# Antibody Fv mutations against the RCK C-terminal domain of MG323

Target sequence: HGLENEIINLGNEIIFIRSAVNNKAFFNKRLEEINFRQNTDANIISIMRSNKTVVFPLGPNTEIQPGDIITAVCQQKSLNKYLNYINP

Starting Fv: VH: EVQLVESGGGVVQPGGSLRLSCAASGFTGFAIMMSWIRQAPGKGLEWVSGIVVVLDKTYYRDSVKGRFTISRDNSRKTLYLQMNSLRAEDTAVYYCARIDFTETSPFAMNYWGQGTTVTVSS VL: DIVMTQTPLSLPVTPGEPASISCRSNQDLLFLKVYNQLEWYLQKPGQSPRLLIYKASNRFSGVPDRFSGSGAGTDFTLRISRVEAEDVGVYYCMQALQLPYTFGQGTKVDIK

In silico complex, binder last:
């Protein structure tokens, strides 16, 4: 709403982030190749495709596609690192 | 039809134990968070414990920490609350509540069970 | 723990008239300068609580438009524009900024 990202606090610095993926380097890459956890300290939970289909649970072979909206969880301190990685 | 059903309440002496269950049915996704909320007779609501499901992280109100254990069984979609060393102050109706994981979720406890009653008395 | 204080604790009303409940927090509930982490719940007689309002002002699906939430930071209000007989029960505010979540004491709304 007004921003690219929806940020949700569940308490105790637990942040869920719902984001469009605009980093073209991720398109058609498997989650295993991208290493979100290693690069951001965030965990990807689910992907909503452009046709509104939700992919959950995720596997290492799940691919990021153009038009995807990703839901991730992280600590609040990692929020900026995650946002910079997914949409530099 | 989505439903949360608590069970396992009863009458127990101080120092005793009970295990509460909350069975979820009819949900097409998973819970972001499941919580236990209690209400002592004639009193208000008190959040007791919760689990952030995808992280498998558990949280407790200080007054129950070390005595109560929240857990879940993914295959059966059941939430548990193991209550040990029960005290008279634990007497309450215990509700199970769920924060749902859907596109339109309010990310708030939008599903509650009917409650199960725990009475701790001599 | 964040302390939530509701006023009044008892609110007798006449059907058709407005009602207003105040909720005050001892800490700022504003998250990321945007989100007021405040919810309102209703517990009707003999029933489980149900969600009415989240993020201070958003009505949950299926909640009648006579219910509205407002406020920010530490001061919040739930308003019922025209009370109906089915609105009797105990209303609770709850902060969702930090665990443990904490509720106000409750406001019992009852028909005069």
């Amino acid at each position: 709403h007004g921003l690219e990202n929806e940020i949700i606090n569940l308490g105790n610095e637990i942040i869920f982030i719902r984001s469009a993926v605009n980093n073209k380097a991720f398109f058609n890459k498997r989650l295993e190749e991208i290493n979100f956890r290693q690069n951001t300290d965030a965990n990807i939970i689910s992907i909503m495709r452009s046709n509104k289909t939700v992919v959950f649970p995720l596997g290492p072979n799940t691919e990021i596609q153009p038009g995807d909206i990703i839901t991730a969880v992280c600590q609040q301190k990692s929020l900026n690192k995650y946002l910079n990685y997914i949409n530099p | 039809e989505v439903q949360l059903v608590e069970s396992g309440g009863g009458v127990v002496q101080p120092g005793g134990s009970l295990r509460l269950s909350c069975a979820a049915s009819g949900f097409t996704g998973f819970a972001i968070m499941m919580s236990w909320i209690r209400q002592a007779p004639g009193k208000g609501l008190e959040w007791v414990s919760g689990i952030v499901v995808v992280l498998d992280k558990t949280y407790y109100r200080d007054s129950v920490k070390g005595r109560f254990t929240i857990s879940r069984d993914n295959s059966r979609k059941t939430l548990y609350l193991q209550m040990n060393s029960l005290r008279a102050e634990d007497t309450a109706v215990y509700y199970c509540a769920r924060i749902d994981f859907t596109e339109t979720s309010p990310f708030a406890m939008n599903y509650w069970g009917q409650g199960t009653t725990v009475t701790v008395s001599s | 723990d964040i302390v939530m204080t509701q006023t009044p604790l008892s609110l007798p009303v006449t059907p058709g008239e407005p009602a207003s409940i105040s909720c005050r927090s001892n800490q700022d509930l504003l998250f990321l300068k945007v989100y007021n982490q405040l919810e309102w719940y209703l517990q009707k007689p003999g029933q489980s609580p149900r969600l009415l309002i989240y993020k201070a002002s958003n009505r949950f699906s299926g909640v009648p438009d006579r219910f509205s939430g407002s406020g920010a930071g530490t001061d919040f209000t739930l308003r019922i524009s025209r009370v109906e007989a089915e609105d009797v029960g105990v209303y609770y505010c709850m902060q969702a900024l930090q665990l443990p979540y904490t509720f106000g004491q409750g406001t019992k709304v009852d028909i005069k």

The target is the RCK C-terminal domain of MG323, an uncharacterized protein from Mycoplasma genitalium. The site consists mainly of strands, including the edge from Ile7 to Gly11, which turns at Asn12, and a largely hydrophobic face around Phe16, Ile45 and Val73. Every structure and binding effect described here is predicted by computation, not measured.

Numbering runs sequentially along each chain. Binder residues are marked VH or VL, and unmarked residues belong to the target. Each trial is compared with its parent, the best design up to that point.

## VH F30I and VL Q98H

VH Phe30 rests on Ile45 and Phe56, while VL Gln98 grazes Gly11 and Asn12. With both mutations the modelled interaction gets stronger, and this design becomes the parent. VH Ile30 keeps Phe56, and VL His98 remains marginal. Nearby, VL Tyr35 gains packing on Ile8 and a hydrogen bond to the Asn9 backbone, so the benefit may be indirect.

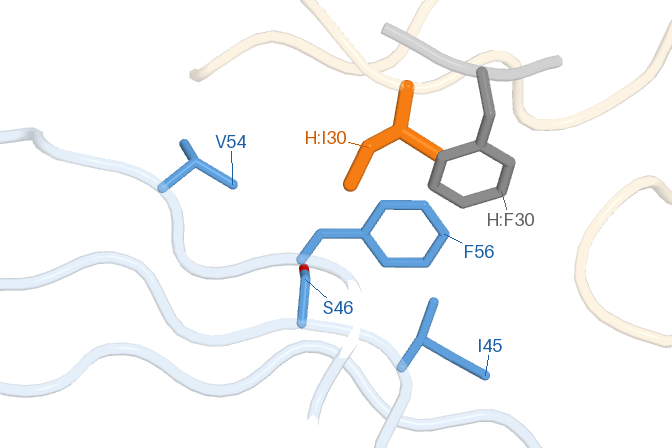
VH F30I beside target Ile45 and Phe56, with the old side chain gray, the new one orange and target residues blue. Throughout, dashed lines are the polar contacts of just the one model drawn; the description keeps to bonds found in a majority of the models.

## VH F101Y and VL Y35F

VH Phe101 lies against Thr71, and VL Tyr35 holds Ile8 and the Asn9 backbone. The variant is predicted to bind worse. VH Tyr101 adds a hydrogen bond to Thr71 and reaches Arg18, but VL Phe35, lacking the hydroxyl, only brushes Ile7. Either mutation could be responsible.

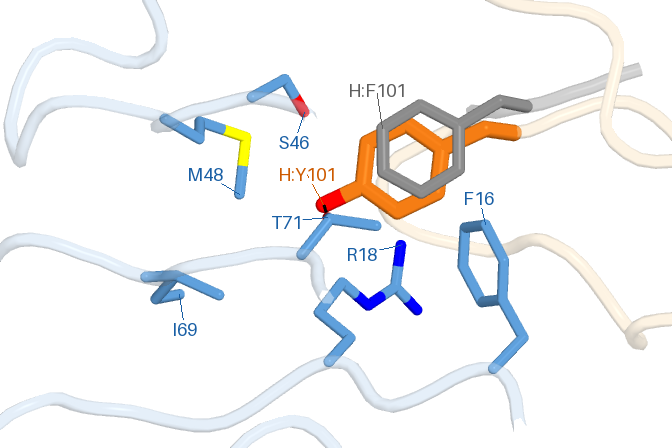
VH F101Y with target Phe16, Arg18 and Thr71.

## VH F101L and VH F107I

VH Phe101 touches Thr71, and VH Phe107 covers Ile8, Phe16 and Arg18. Predicted binding is about unchanged, so the parent stays. VH Leu101 retains Thr71, while VH Ile107 keeps only Ile8. Aliphatic side chains apparently supply enough hydrophobic contact here.

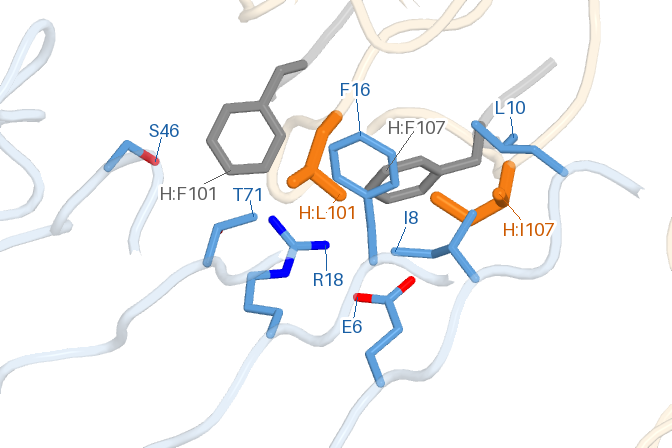
VH F107I and VH F101L with target Ile8, Phe16, Arg18 and Thr71.

## VL Y35W and VL L99T

VL Tyr35 engages Ile8 and Asn9, while VL Leu99 lies over Gly11 and Asn12, bonding to Asn12 through its backbone. These mutations are predicted to impair binding. VL Trp35 shifts to Ile7, and VL Thr99 hydrogen-bonds to Asn12 but leaves Gly11. Reduced coverage of the turn may contribute.

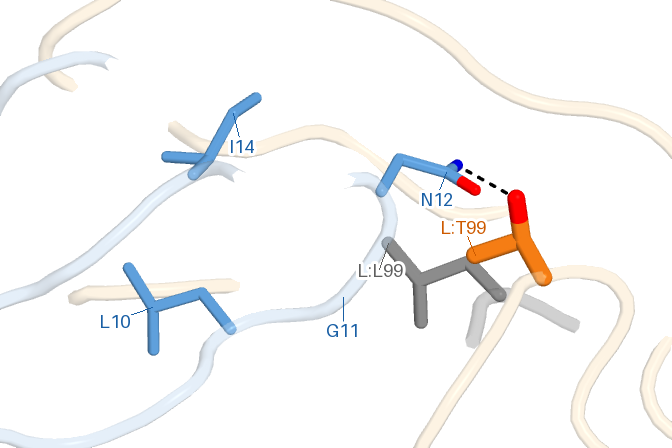
VL L99T with target Gly11 and Asn12.

## VH F107I and VL L99F

VH Phe107 contacts Ile8, Phe16 and Arg18, and VL Leu99 sits on Gly11 and Asn12. The pair is predicted to improve binding and is carried forward. VH Ile107 holds Ile8 and Phe16, while VL Phe99 keeps the leucine's contacts and extends to Leu10. A flat ring plausibly suits the surface that glycine leaves open, although neither mutation is tested alone.

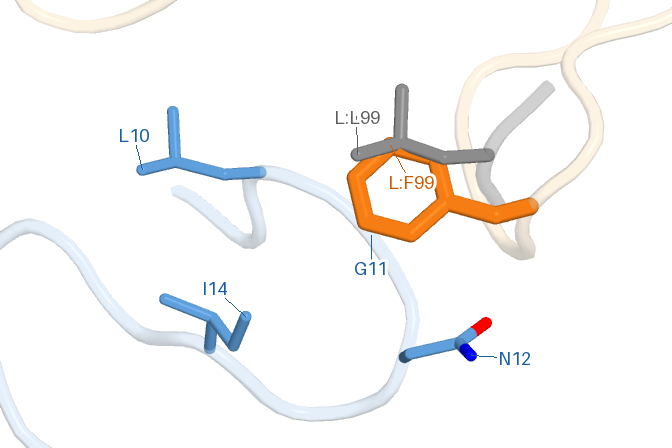
VL L99F with target Leu10, Gly11 and Asn12.

## VH K57V and VH F101S

VH Lys57 skims Gln75, whereas VH Phe101 now nestles against Phe16, Arg18 and Thr71. By the model, this variant is less likely to bind. VH Val57 makes no lasting contact, and VH Ser101 scarcely reaches Phe16 and Arg18. Serine is probably too small and polar for this patch.

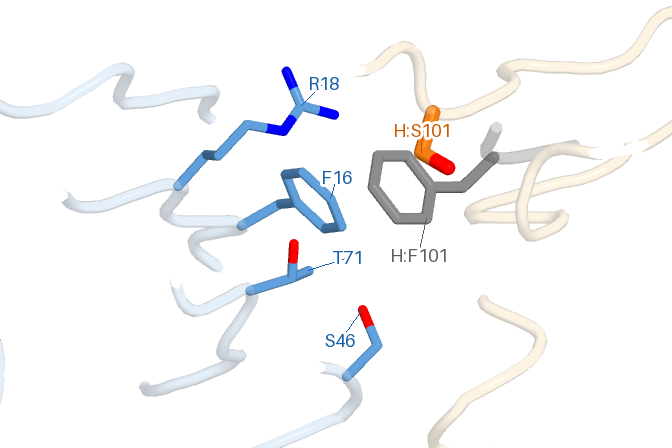
VH F101S with target Phe16, Arg18 and Thr71.

## VH T104W and VL F31Y

VH Thr104 has no stable contact, and VL Phe31 lies against Ile7, Asn9 and Ile15. The modelled interaction holds level, and neither mutation is kept. VH Trp104 also stays clear of the target. VL Tyr31 trades Ile7 for packing and a hydrogen bond with Gln76, perhaps an even exchange.

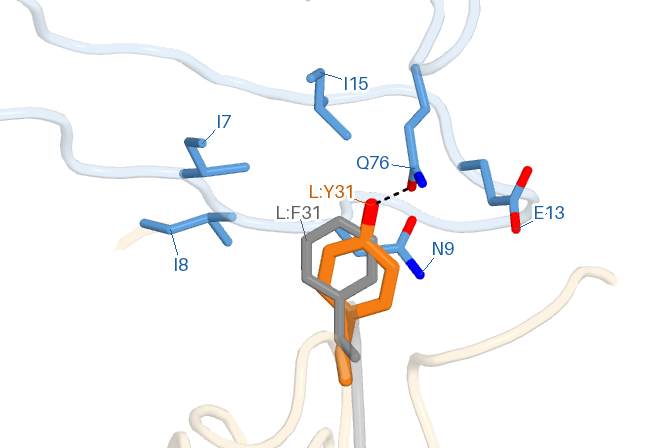
VL F31Y with target Ile7, Asn9, Ile15 and Gln76.

## VH I32E and VL F99I

VH Ile32 sits on Leu10 and Phe16, and VL Phe99 spans Leu10 to Asn12. The variant is predicted to bind far worse. It cannot be placed on the target with confidence, so its contacts are unknown. Burying a carboxylate among hydrophobic residues is a likely cost, and losing the VL ring may add to it.

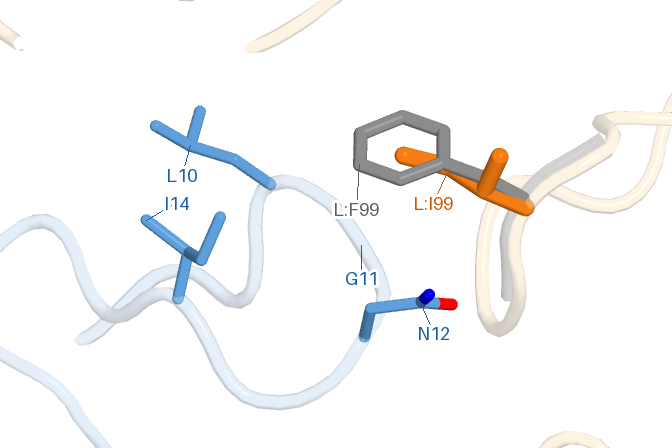
VL F99I, laid onto the parent's pose, with target Leu10, Gly11 and Asn12.

## VL L32I and VL Y101M

VL Leu32 touches Gln76, and VL Tyr101 hydrogen-bonds to the Leu10 backbone. Here the modelled interaction gets much weaker. VL Ile32 moves to Ile7, VL Met101 has no persistent contact, and VL Tyr35 lets go of Ile8 and Asn9. Methionine cannot replace the hydroxyl's bond, which may loosen the grip on the strand edge.

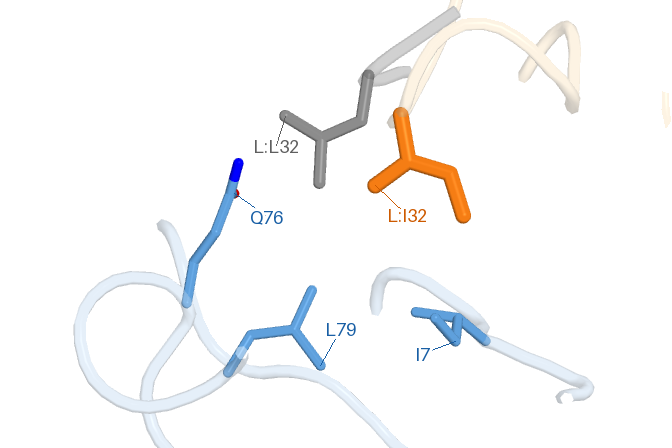
VL L32I with target Ile7, Gln76 and Leu79.

## VL F31L and VL H98P

VL Phe31 covers Ile7, Asn9 and Ile15, while VL His98 grazes Asn12. A large loss of binding is predicted. VL Leu31 contacts Ile8 and Asn9 but gives up Ile15. VL Pro98 remains peripheral, yet VL Leu97 and VL Tyr101 form new bonds to the Gly11 backbone. Proline may reshape the loop, compounding the loss of the ring.

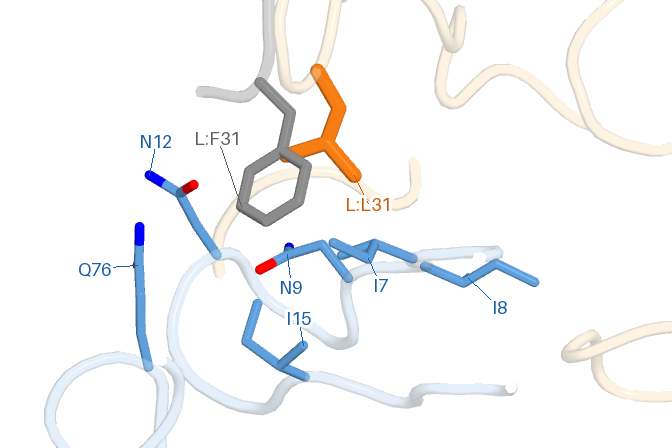
VL F31L with target Ile7, Ile8, Asn9 and Ile15.

## VL V34K and VL Y35R

VL Val34 brushes Leu3, and VL Tyr35 engages Ile8 and the Asn9 backbone. Binding is predicted to stay much the same, leaving the parent in place. VL Lys34 makes no steady contact, and VL Arg35 only skims Glu6, Ile7 and Ile8. The contacts do not explain this tolerance, but the tyrosine appears dispensable in this pairing.

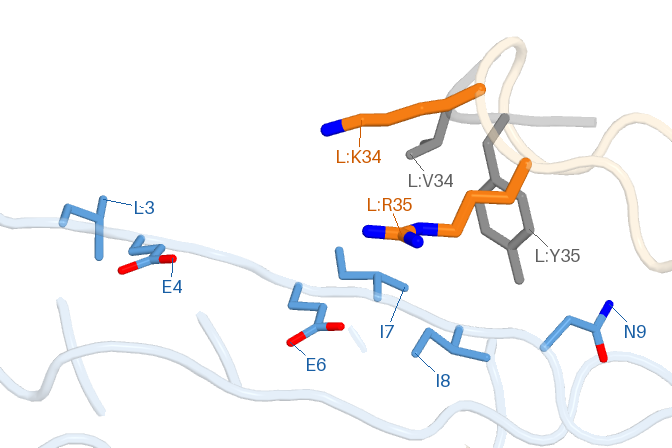
VL Y35R and VL V34K with target Leu3, Glu6, Ile7, Ile8 and Asn9.

## VH F101Y and VL F31L

VH Phe101 meets Phe16, Arg18 and Thr71, and VL Phe31 meets Ile7, Asn9 and Ile15. The model makes this design less likely to bind. VH Tyr101 hydrogen-bonds to Arg18 but leaves Thr71, while VL Leu31 loses Ile7. The new polar bond seemingly fails to repay the lost packing.

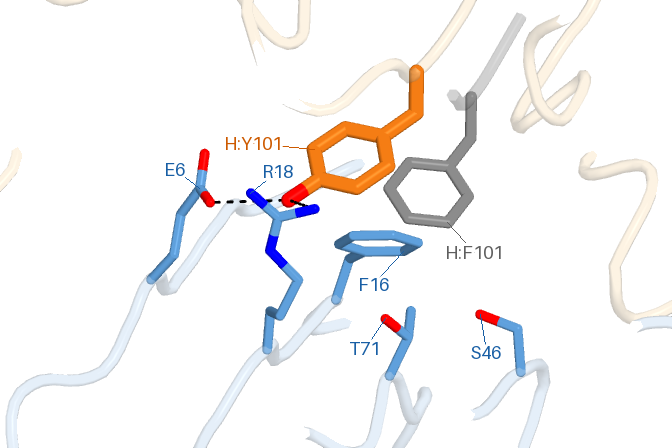
VH F101Y with target Phe16, Arg18 and Thr71.

## VH Y59W and VL L97Y

VH Tyr59 leans on Ile14, and VL Leu97 uses its backbone to bond with Asn9 and Asn12. This design is predicted to bind better and becomes the parent. Both new residues preserve those contacts, and VL His98 now packs against Asn12. The larger indole may cover Ile14 more fully, or VL Tyr97 may settle its loop, but the effects cannot be separated.

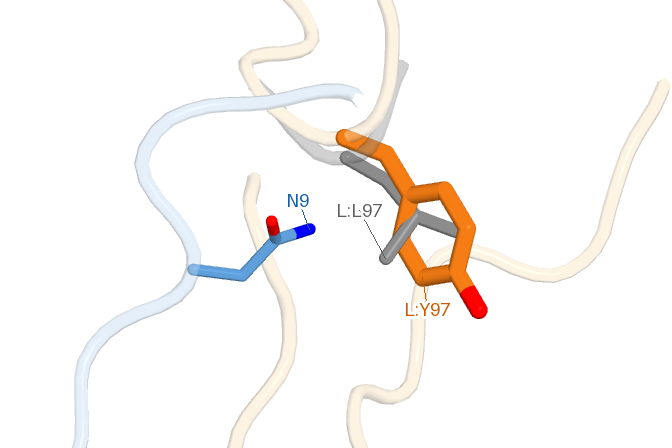
VL L97Y beside target Asn9.

## VH V52I and VL Q37S

VH Val52 touches Leu10, while VL Gln37 packs against Asn9 and hydrogen-bonds to its backbone and side chain. The prediction shows no clear change, and the parent is retained. VH Ile52 additionally reaches Ile14, whereas VL Ser37 is barely within reach of Asn9. Added packing may offset the lost bonds.

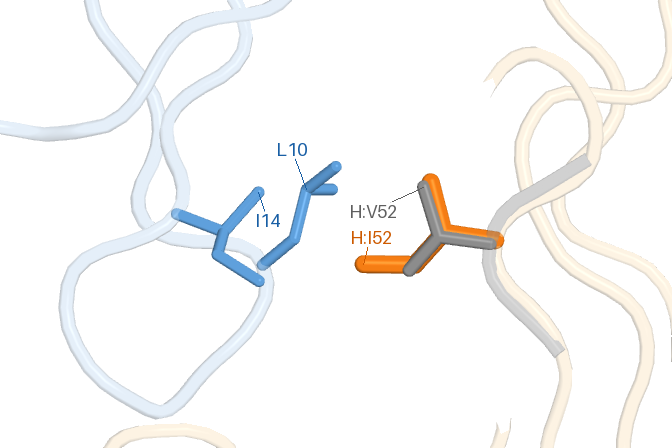
VH V52I with target Leu10 and Ile14.

## VH I30Y and VL F31W

VH Ile30 rests on Ile45 and Phe56, and VL Phe31 on Asn9, Ile15 and Gln76. The modelled interaction weakens. Yet VH Tyr30 adds a hydrogen bond to Ser46, and VL Trp31 gains Ile7, Ile8 and a bond to Gln76. VH Val54 and VH Leu55 lose Asn43, suggesting that the bulkier rings displace other parts of the interface.

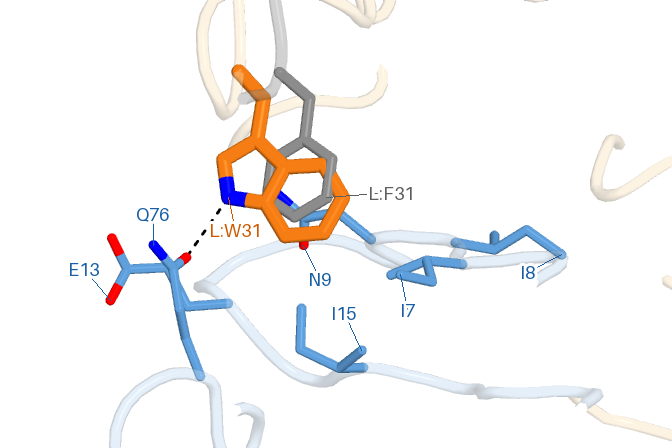
VL F31W with target Ile7, Ile8, Asn9, Ile15 and Gln76.

## VH F101Y and VL F99M

VH Phe101 lies against Phe16, Arg18 and Thr71, and VL Phe99 caps Gly11 and Asn12. The combination is predicted to impair binding. VH Tyr101 bonds to Arg18 and Thr71, and VL Met99 keeps the ring's contacts, but VL Tyr97 loses its backbone bond to Asn12. Every trial with VH Tyr101 falls short, hinting that its hydroxyl is costly to bury, though it is never tested alone.

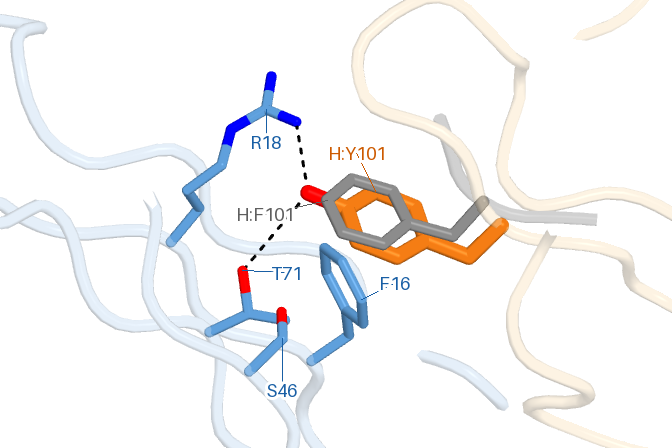
VH F101Y with target Phe16, Arg18 and Thr71.

## VL Y97R and VL F99Y

The backbone of VL Tyr97 bonds to Asn9 and Asn12, while VL Phe99 covers Gly11 and bonds to Asn12. Predicted binding is far worse. VL Arg97 loses the Asn9 bond, and VL Tyr99 gives up its Asn12 bond while gaining one to the Leu10 backbone. VL Tyr35 also releases Asn9, so a disturbed fit along the strand edge is a plausible cause.

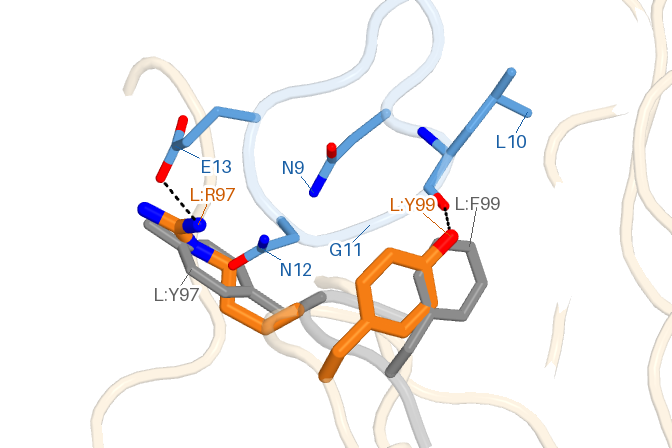
VL F99Y and VL Y97R with target Asn9, Leu10, Gly11 and Asn12.

## The final design and the target's preferences

The best design carries VH F30I, VH Y59W, VH F107I, VL L97Y, VL Q98H and VL L99F. It is predicted to bind far better than the starting Fv, with a confidently modelled interface.

Final Fv: VH: EVQLVESGGGVVQPGGSLRLSCAASGFTGIAIMMSWIRQAPGKGLEWVSGIVVVLDKTWYRDSVKGRFTISRDNSRKTLYLQMNSLRAEDTAVYYCARIDFTETSPIAMNYWGQGTTVTVSS VL: DIVMTQTPLSLPVTPGEPASISCRSNQDLLFLKVYNQLEWYLQKPGQSPRLLIYKASNRFSGVPDRFSGSGAGTDFTLRISRVEAEDVGVYYCMQAYHFPYTFGQGTKVDIK

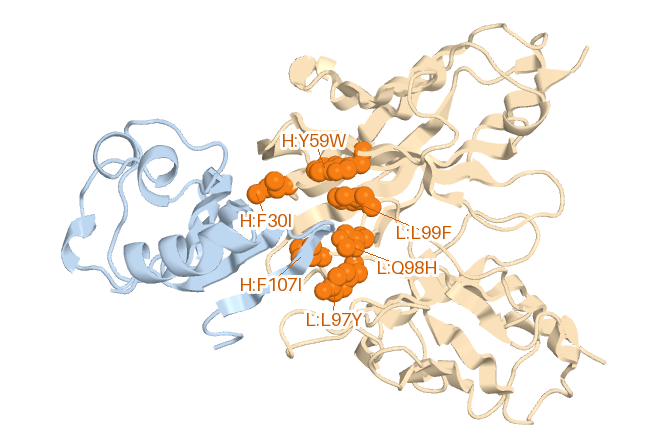
The final complex, with the target pale blue, the binder pale orange and side chains that differ from the start as orange spheres.

The predictions favor a binder that hydrogen-bonds along the target's strand edge and covers the adjoining face with hydrophobic side chains. Because mutations come in pairs, preferences at single positions remain inferences. Along the edge, the favored arrangement keeps the backbone bonds of VL Tyr97 and VL Phe99, the ring of VL Phe99 over Gly11, and the hydroxyl of VL Tyr101 on the Leu10 backbone. VL position 31 suits phenylalanine or tyrosine beside Ile15. VL Tyr35 and VL Gln37 hold Asn9, although each can be replaced in one pairing without clear predicted loss.

On the face, the model favors isoleucine at VH positions 30, 32 and 107, against Phe56, Leu10 and Ile8 respectively, with tryptophan at VH 59 on Ile14 and phenylalanine or leucine at VH 101 by Thr71. It argues against charge at VH 32, serine or tyrosine at VH 101, proline at VL 98, and enlarging VH 30 and VL 31 together. Extra hydrogen bonds do not reliably improve predicted binding when they come at the expense of existing packing or backbone pairing.